# Tuning a three-helix minibinder against Mediator subunit 11

The starting design is a 76-residue, three-helix minibinder modelled against subunit 11 of the Mediator of RNA polymerase II transcription from Pneumocystis.

Target sequence: MDKVQSRLKQLNEIEKKISSLLREGGLAIEIIVKKSTTKEDESLLKDAFQSHVEKYMELLEDVSVQLRNQVKALEEDRVPINTIPKLQDFAREKNIENWKKVEMFLKKLQVEQKEL

Starting design: MSEEERRAVERAVRRGREAGELLKAAFRGSEEARERAREIFGRMIEEMEENKLEDEPNPISARAFLASLTAIYDAL

Folding the sequences together gives this model.
Amino acid sequence: MDKVQSRLKQLNEIEKKISSLLREGGLAIEIIVKKSTTKEDESLLKDAFQSHVEKYMELLEDVSVQLRNQVKALEEDRVPINTIPKLQDFAREKNIENWKKVEMFLKKLQVEQKEL
Amino acid sequence: MSEEERRAVERAVRRGREAGELLKAAFRGSEEARERAREIFGRMIEEMEENKLEDEPNPISARAFLASLTAIYDAL
């Protein structure tokens, strides 16, 4: 019982990191597109791009490490595999929502780039 | 290519492959969701490739970022 609740909390933590990963990646892309379409504040945009890339890479590491720890913990505890489908469902639902936001953002930038 | 750059890119590829496999598993029940995710990462890769990454303050980090995006795309 306590192991199931602890794993659900850990899955929620992983889901939050995946959402942040997608957000930081999308923000880095926003900055790189702005650099190609504007002449102003190039130094500031370079710093902003670097900052988002660094946050993205940190989140990528965290997600990978935490995911491997979850798989290993399931194997060691010999817990029934009903937890793995919940992880997949959480990631799928949140990833789809975040992907829609990134897609809308990229489409907006492409329209603004053509108008310039 | 420096040894620092090689290590950063290799780490980014490994972590990207792991994240991509997670996303692929999450979308196993929906080929449409998987293809949409692949299209989004493909566009992110395209935007990165249209830019001069050597002009970034930390070009090694920028190349590692691109490598991670590519690894995710390839795993999906």
């Amino acid at each position: 019982m306590d192991k199931v609740q602890s794993r659900l909390k850990q899955l929620n933590e992983i889901e939050k990191k995946i959402s942040s990963l997608l957000r930081e990646g999308g923000l880095a892309i926003e900055i790189i597109v702005k650099k190609s379409t504007t002449k102003e504040d190039e130094s500031l945009l370079k710093d902003a791009f670097q900052s988002h890339v660094e946050k993205y890479m940190e989140l990528l590491e965290d997600v990978s490490v935490q995911l491997r720890n979850q798989v290993k913990a399931l194997e060691e505890d010999r817990v029934p595999i009903n937890t793995i489908p919940k992880l997949q469902d959480f990631a799928r639902e949140k990833n789809i929502e975040n992907w829609k936001k990134v897609e809308m953002f990229l489409k907006k930038l492409q329209v603004e780039q053509k108008e310039l | 290519m420096s040894e620092e750059e090689r290590r950063a890119v290799e780490r980014a590829v490994r972590r990207g492959r792991e994240a991509g496999e997670l996303l692929k598993a999450a979308f196993r029940g929906s080929e449409e969701a998987r293809e949409r995710a692949r299209e989004i990462f493909g566009r992110m890769i395209e935007e990165m490739e249209e830019n001069k990454l050597e002009d970034e303050p930390n070009p090694i980090s920028a190349r590692a970022f691109l490598a991670s995006l590519t690894a995710i795309y390839d795993a999906l």

All three binder helices meet the target. Helix 1 forms salt bridges from R15 and E18 to target E61 and R68. Helix 2 runs past target W99, E103 and I29, and the following loop reaches target K35, K46 and Q50. From helix 3, F65 rests among target G25, A28, I29, F49, V53 and Y56, while S68 hydrogen-bonds to that tyrosine.

Every structure and binding effect described here is predicted by computation, not measured. Each step mutates the reference, meaning the best design so far, and is compared with it.

## Step 1: R43E

R43E ranks worse, so the starting design remains the reference. In helix 2, the arginine lies against target Q110, whereas the shorter, acidic glutamate finds no consistent partner. The binder also repositions, and its N58 leaves target Q50. Lost contact and reversed charge could both contribute.

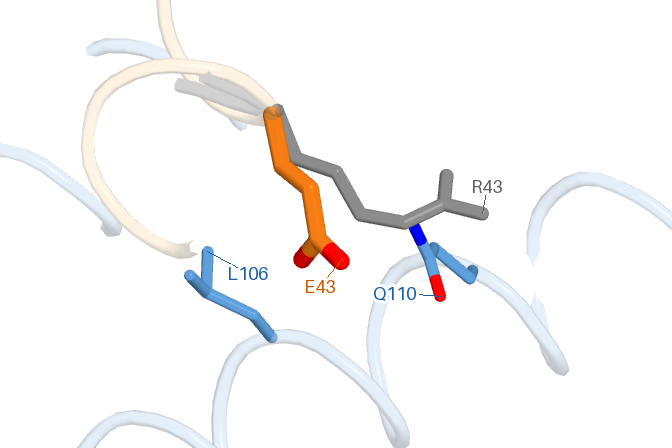
R43E near target L106 and Q110, with the old side chain in gray, the new one in orange and target residues in blue. Only one of the repeated predictions is pictured each time, with dashes for its possible hydrogen bonds; the discussion ignores those that don't recur across predictions.

## Step 2: N58D

N58D gives a predicted gain and becomes the reference. This residue, in the loop before helix 3, rests against target Q50 as asparagine but only grazes it as aspartate. Elsewhere, binder A26 replaces F27 and A37 against target W99, and binder I40 reaches target Q110. The local contacts do not explain the gain, though a negative charge may suit a loop that passes target K46.

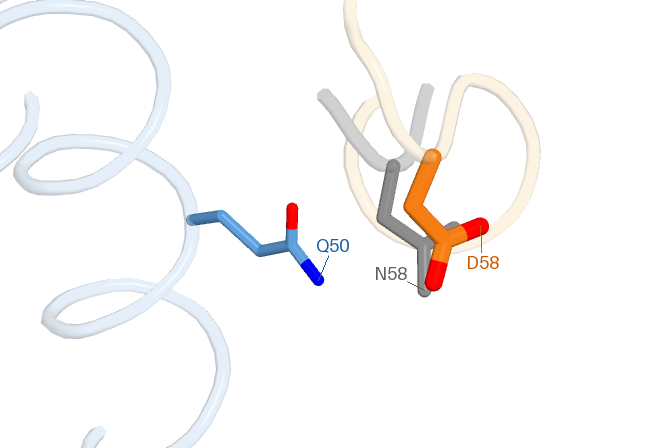
N58D beside target Q50.

## Step 3: E39M

E39M leaves predicted binding essentially unchanged and is not kept. The helix 2 glutamate hydrogen-bonds to target Q110, while methionine makes no lasting contact with the target. The newly acquired contacts of binder A26 and I40 also lapse. The hydrogen bond appears dispensable, as exposed ones often are when water can replace them.

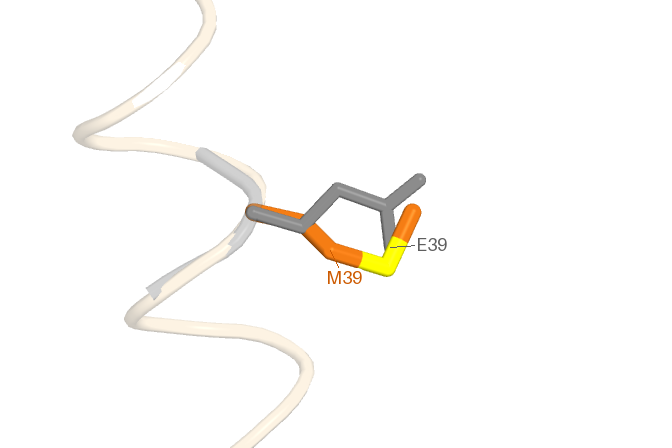
E39M, with the earlier binder superimposed on the new pose and no target residue near enough to draw.

## Step 4: L22Y

L22Y brings a large predicted loss and is dropped. In helix 1, the leucine touches target I18 and L67; tyrosine retains only L67, and the contacts around target W99 rearrange. A rigid ring ending in a hydroxyl probably fits this aliphatic patch less well than leucine does.

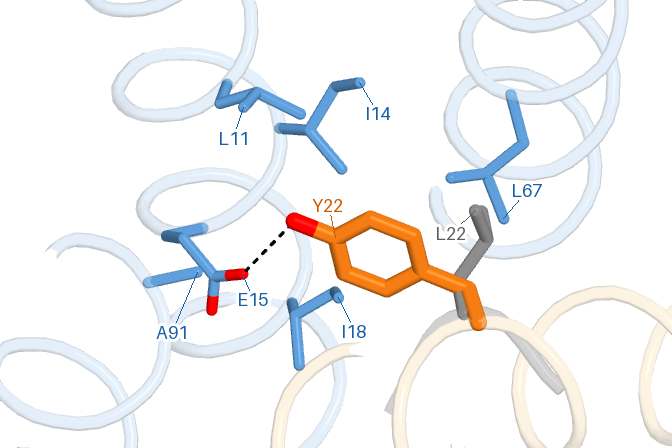
L22Y among target L11, I14, E15, I18, L67 and A91, with the earlier binder superimposed on the new pose.

## Step 5: E47D

E47D ranks worse and is set aside. The helix 2 glutamate lies against target I29, and aspartate touches both I29 and V33, so the loss is not a matter of missing contacts. One interpretation is that the shorter side chain holds its charge closer to these hydrophobic residues, where water cannot easily reach it.

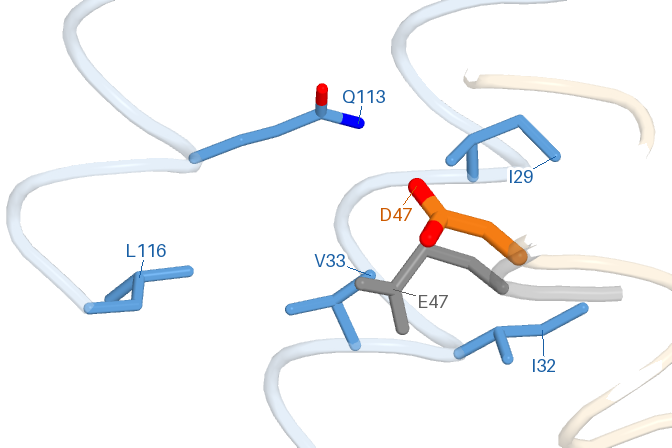
E47D near target I29, I32, V33, Q113 and L116.

## Step 6: S68M

With S68M, predicted binding is greatly reduced, and the reference stands. The helix 3 serine touches target Y56 and hydrogen-bonds to it. The methionine variant cannot be placed reliably on the target, so its contacts are unknown. Methionine is long and a poor hydrogen-bond partner, and either property could be responsible.

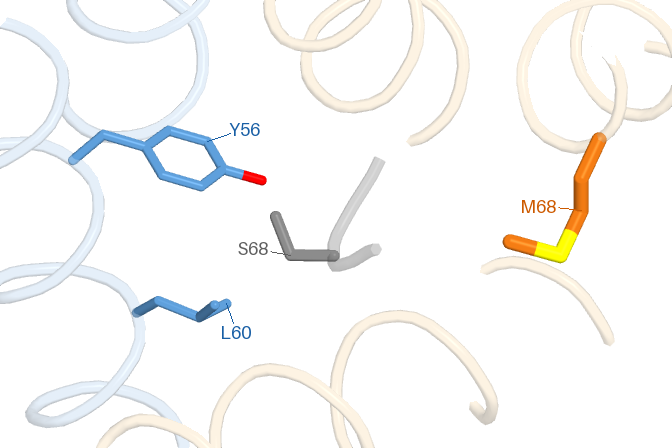
S68M near target Y56 and L60, with the variant superimposed on the earlier pose.

## Step 7: R28E/I40K/M44W

R28E/I40K/M44W ranks far worse and is discarded. Before mutation, loop residue R28 has no regular partner, while in helix 2, I40 meets target L106, L109 and Q110, and M44 covers target G25 and I29. The variant has no dependable binding arrangement. A charge beside leucines and a bulky ring against a glycine are both plausible problems, but their effects cannot be separated.

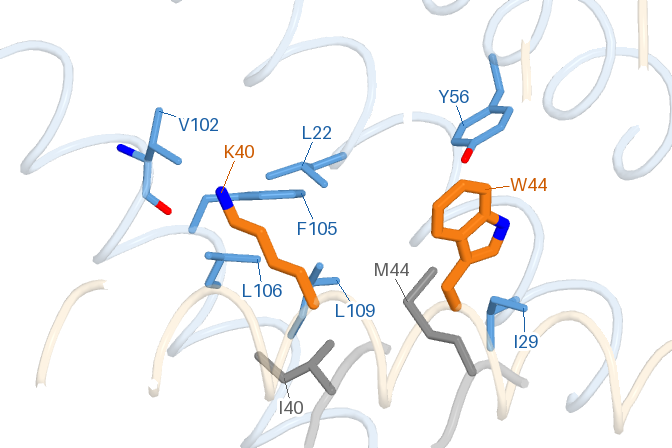
I40K and M44W among target L22, I29, Y56, V102, F105, L106 and L109, with the variant superimposed on the earlier pose.

## Step 8: F41M

F41M ranks about level with the reference and is not adopted. The helix 2 phenylalanine sits against target L22, which methionine merely brushes. Binder F27, R28 and R36 pick up contacts with target W99, Q88 and E103, respectively, while A26 and I40 give up W99 and Q110. These exchanges may balance, and the ring seems inessential here.

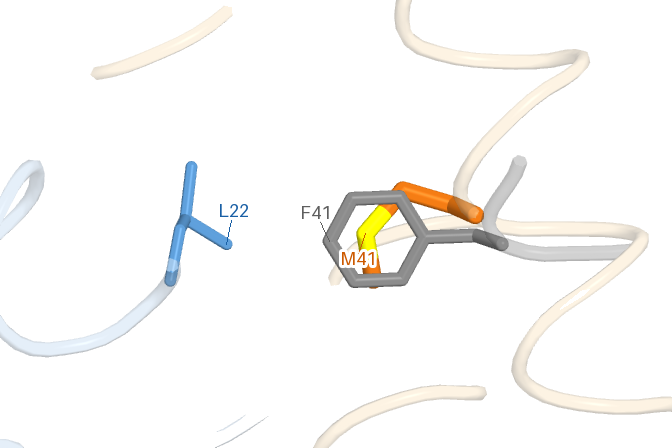
F41M beside target L22.

## Step 9: S68N

S68N improves predicted binding and joins N58D in the reference. Asparagine preserves serine's hydrogen bond to target Y56 and also reaches target M57. The binder settles into a different position, with S30 against target R92 and A37 back on target W99. Together with step 6, this suggests that position 68 accepts a modestly larger side chain that can still hydrogen-bond.

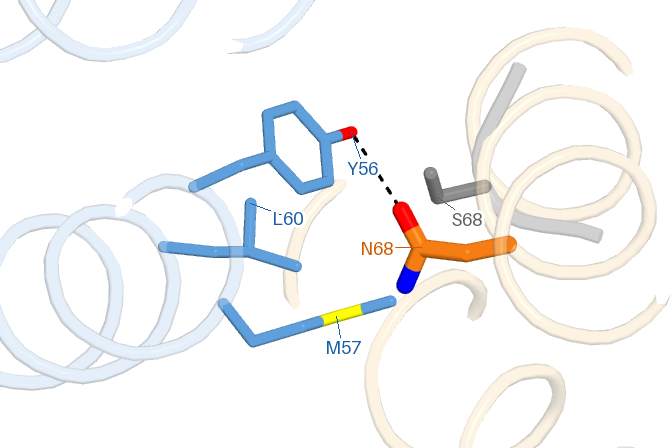
S68N near target Y56, M57 and L60.

## Step 10: F41L/E56R/A62M

F41L/E56R/A62M produces a large predicted loss and is not retained. At position 41, leucine keeps target W99 but loses target L22. In the loop, arginine trades glutamate's salt bridge with target K35 for a hydrogen bond to the backbone of target I32. In helix 3, methionine adds I32 to alanine's contact with target F49.

Binder M48 and F65 both lose target I29, and binder I40 loses target L106, although F65 gains F49. Charge reversal or crowding may disturb the hydrophobic interface, but no single mutation can be blamed.

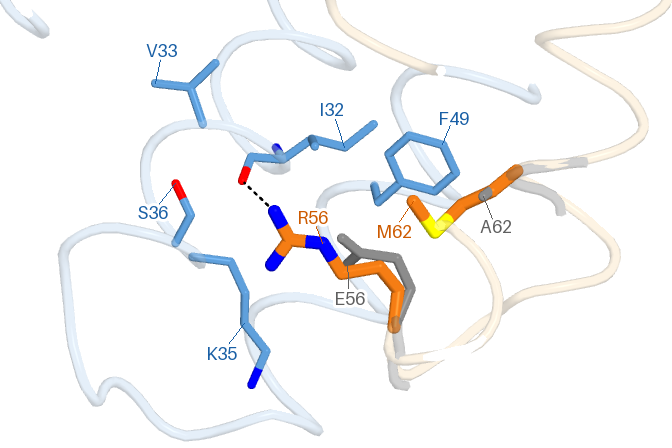
E56R and A62M near target I32, V33, K35, S36 and F49.

## Step 11: I40L

I40L ranks far worse, leaving the reference in place. The isoleucine now nestles against target W99, V102 and L106, whereas the leucine variant yields no trustworthy complex. The two residues have the same size and similar hydrophobicity, which points to shape: isoleucine branches nearer the backbone and may fit where leucine does not.

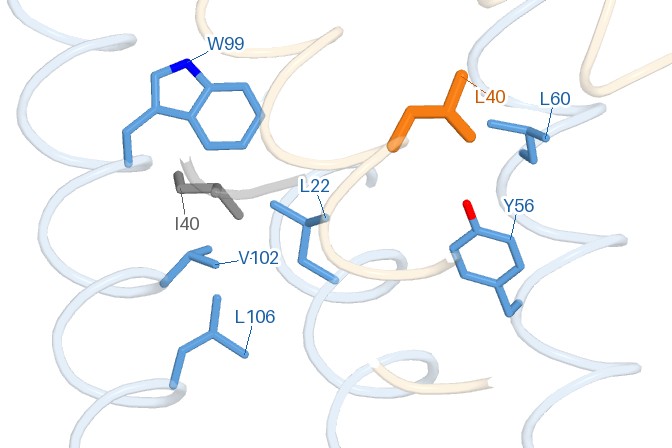
I40L among target L22, Y56, L60, W99, V102 and L106, with the variant superimposed on the earlier pose.

## Step 12: D58G

D58G sharply reduces predicted binding and is abandoned. In the current reference, the aspartate lies against target K46; with glycine, the binder's placement becomes uncertain. Glycine removes the side chain and makes the loop more flexible. Since aspartate also outranks asparagine, both charge and loop stability may matter.

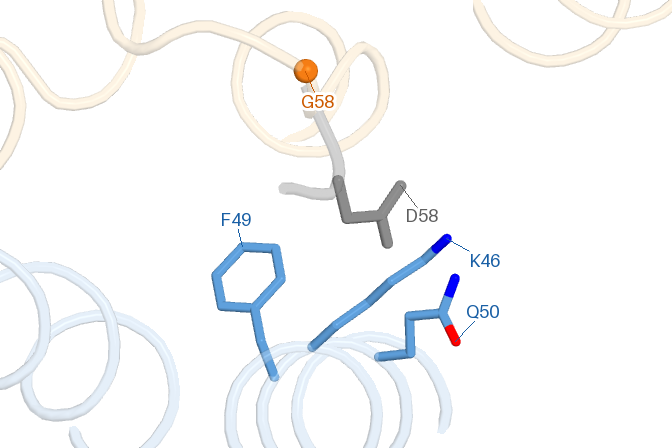
D58G near target K46, F49 and Q50, with the variant superimposed on the earlier pose.

## Step 13: S30E/A37I/E47I

S30E/A37I/E47I ranks better, and all three mutations enter the reference. In the first loop, serine touches target R92, whereas glutamate forms a salt bridge with it and reaches target K86. In helix 2, I37 presents a larger hydrophobic side chain than alanine to target W99. I47 keeps glutamate's contact with target I29, adds L106 and Q110, and hydrogen-bonds to Q113 through backbone.

Helix 1 also gains contacts with target I18 and L67, while binder I40 loses target V102 and L106. Charge pairing and better hydrophobic coverage are reasonable explanations, but the gain belongs to the combination.

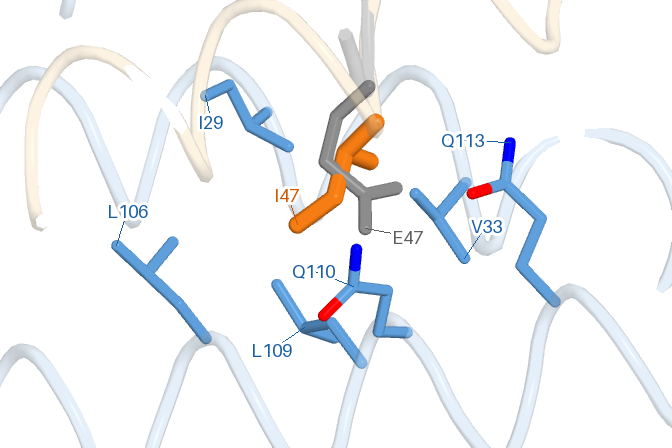
E47I among target I29, V33, L106, L109, Q110 and Q113.

## Step 14: F27Y

F27Y makes no appreciable difference to predicted binding, so phenylalanine stays. At the end of helix 1, both rings lie against target I18 and W99. Tyrosine turns the contact with target E15 into a hydrogen bond, while binder A26 loses target L67. The new bond may only repay the cost of taking the hydroxyl out of water.

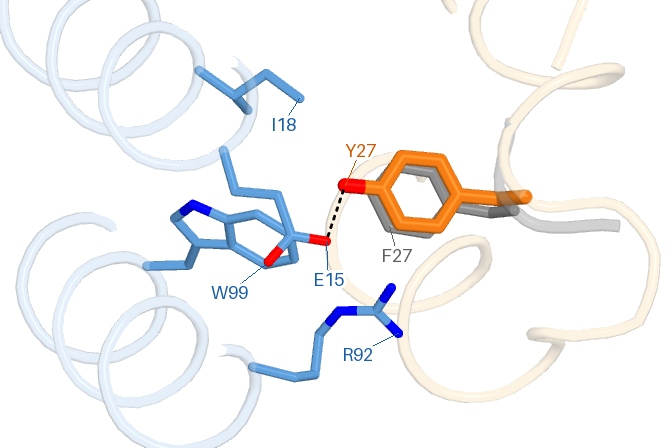
F27Y near target E15, I18, R92 and W99.

## Step 15: I37V/M44I/E46K

I37V/M44I/E46K causes a large predicted loss and is rejected. All three positions lie in helix 2: I37 touches target W99, M44 spans target L22, G25, I29 and L106, and E46 hydrogen-bonds to target Q110. The variant has no reliable placement from which to read contacts. Isoleucine may lack methionine's reach and flexibility, but the smaller valine or the reversed charge could also be responsible.

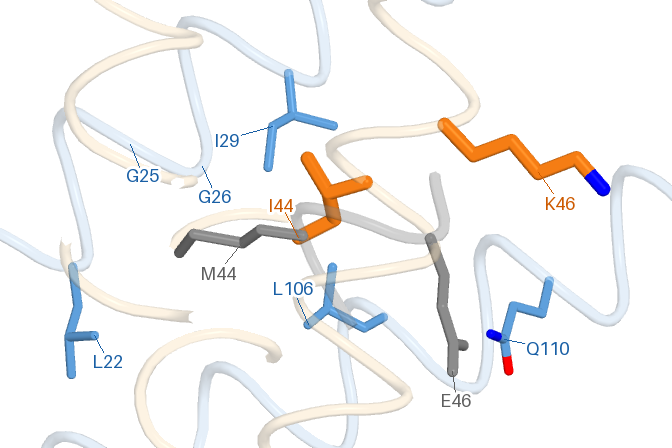
M44I and E46K near target L22, G25, G26, I29, L106 and Q110.

## Step 16: E56F/P57S/L69I

E56F/P57S/L69I ranks worse and is not carried forward. In the loop, phenylalanine adds target I31 and F49 to glutamate's contacts with I32 and K35, while serine keeps proline's contact with target K46 but loses E42. In helix 3, isoleucine scarcely reaches target Y56, which leucine contacts.

Binder N51 gains a hydrogen bond to target S36, but binder S61 and F65 lose target F49. The new ring may displace them, though a looser loop or poorer fit at position 69 could equally explain the result.

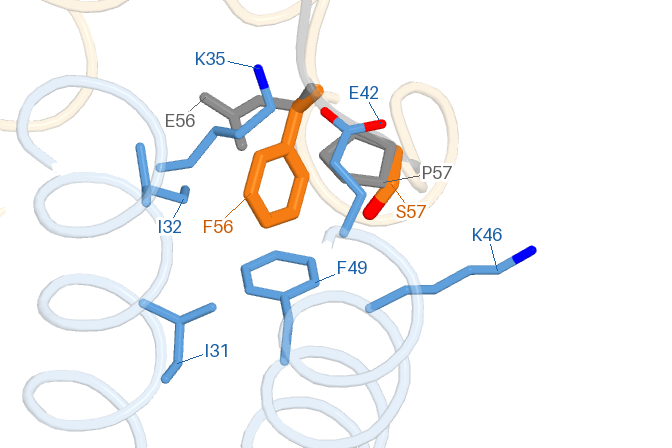
E56F and P57S near target I31, I32, K35, E42, K46 and F49.

## Step 17: R43V

R43V leaves predicted binding about the same, and the reference is retained. Arginine now forms a salt bridge with target E103 and a hydrogen bond to Q110, but also sits near the positive charge of K107. Valine gives up both the bonds and the repulsion while still touching target L106 and K107, so the effects may cancel. Arginine thus appears replaceable here, and the loss in step 1, on an earlier reference, may reflect glutamate itself.

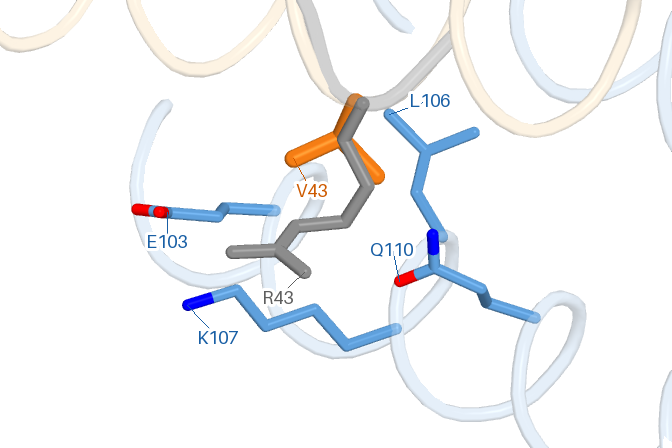
R43V near target E103, L106, K107 and Q110.

## The final design

The best design is the reference from step 13, carrying S30E/A37I/E47I/N58D/S68N. It ranks far better than the start, and its interface is predicted with confidence.

Final design: MSEEERRAVERAVRRGREAGELLKAAFRGEEEARERIREIFGRMIEIMEENKLEDEPDPISARAFLANLTAIYDAL

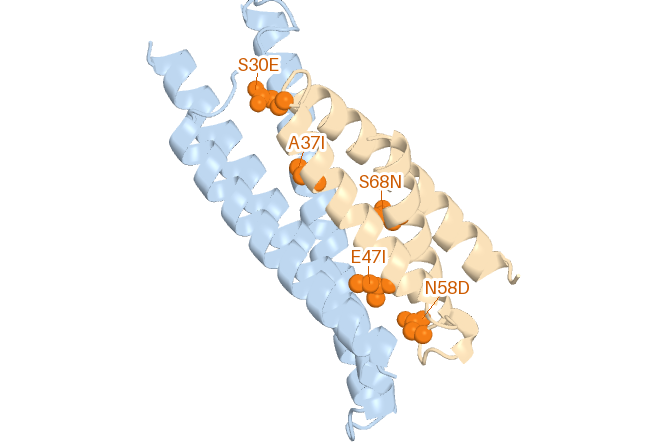
The final complex, with the target in pale blue, the binder in pale orange and side chains that differ from the start as orange spheres.

## What this target wants from a binder

The predictions favor a closely fitted hydrophobic interface across all three binder helices. Leucine is preferred to tyrosine at position 22, near target L67, and isoleucine to leucine at position 40, against target L22 and W99. M44 and F65 cover the surface around target G25 and I29, although M44 is changed only in combinations and F65 is never varied.

Polar residues are favored at particular sites: asparagine at 68, hydrogen-bonding to target Y56, and aspartate at 58, beside target K46 and Q50. Glutamate at 30, facing target R92, is favored as a set with isoleucines at 37 and 47, facing target W99 and I29.

There is more latitude at positions 27, 39, 41 and 43, where tyrosine, methionine, methionine and valine, respectively, bring no clear predicted change. Besides L22Y and I40L, the predictions argue against glutamate at 43, aspartate at 47, glycine at 58 and methionine at 68, and against the tested combinations that replace M44 or E56. They favor preserving shape and nearby charge pairing over simply adding contacts.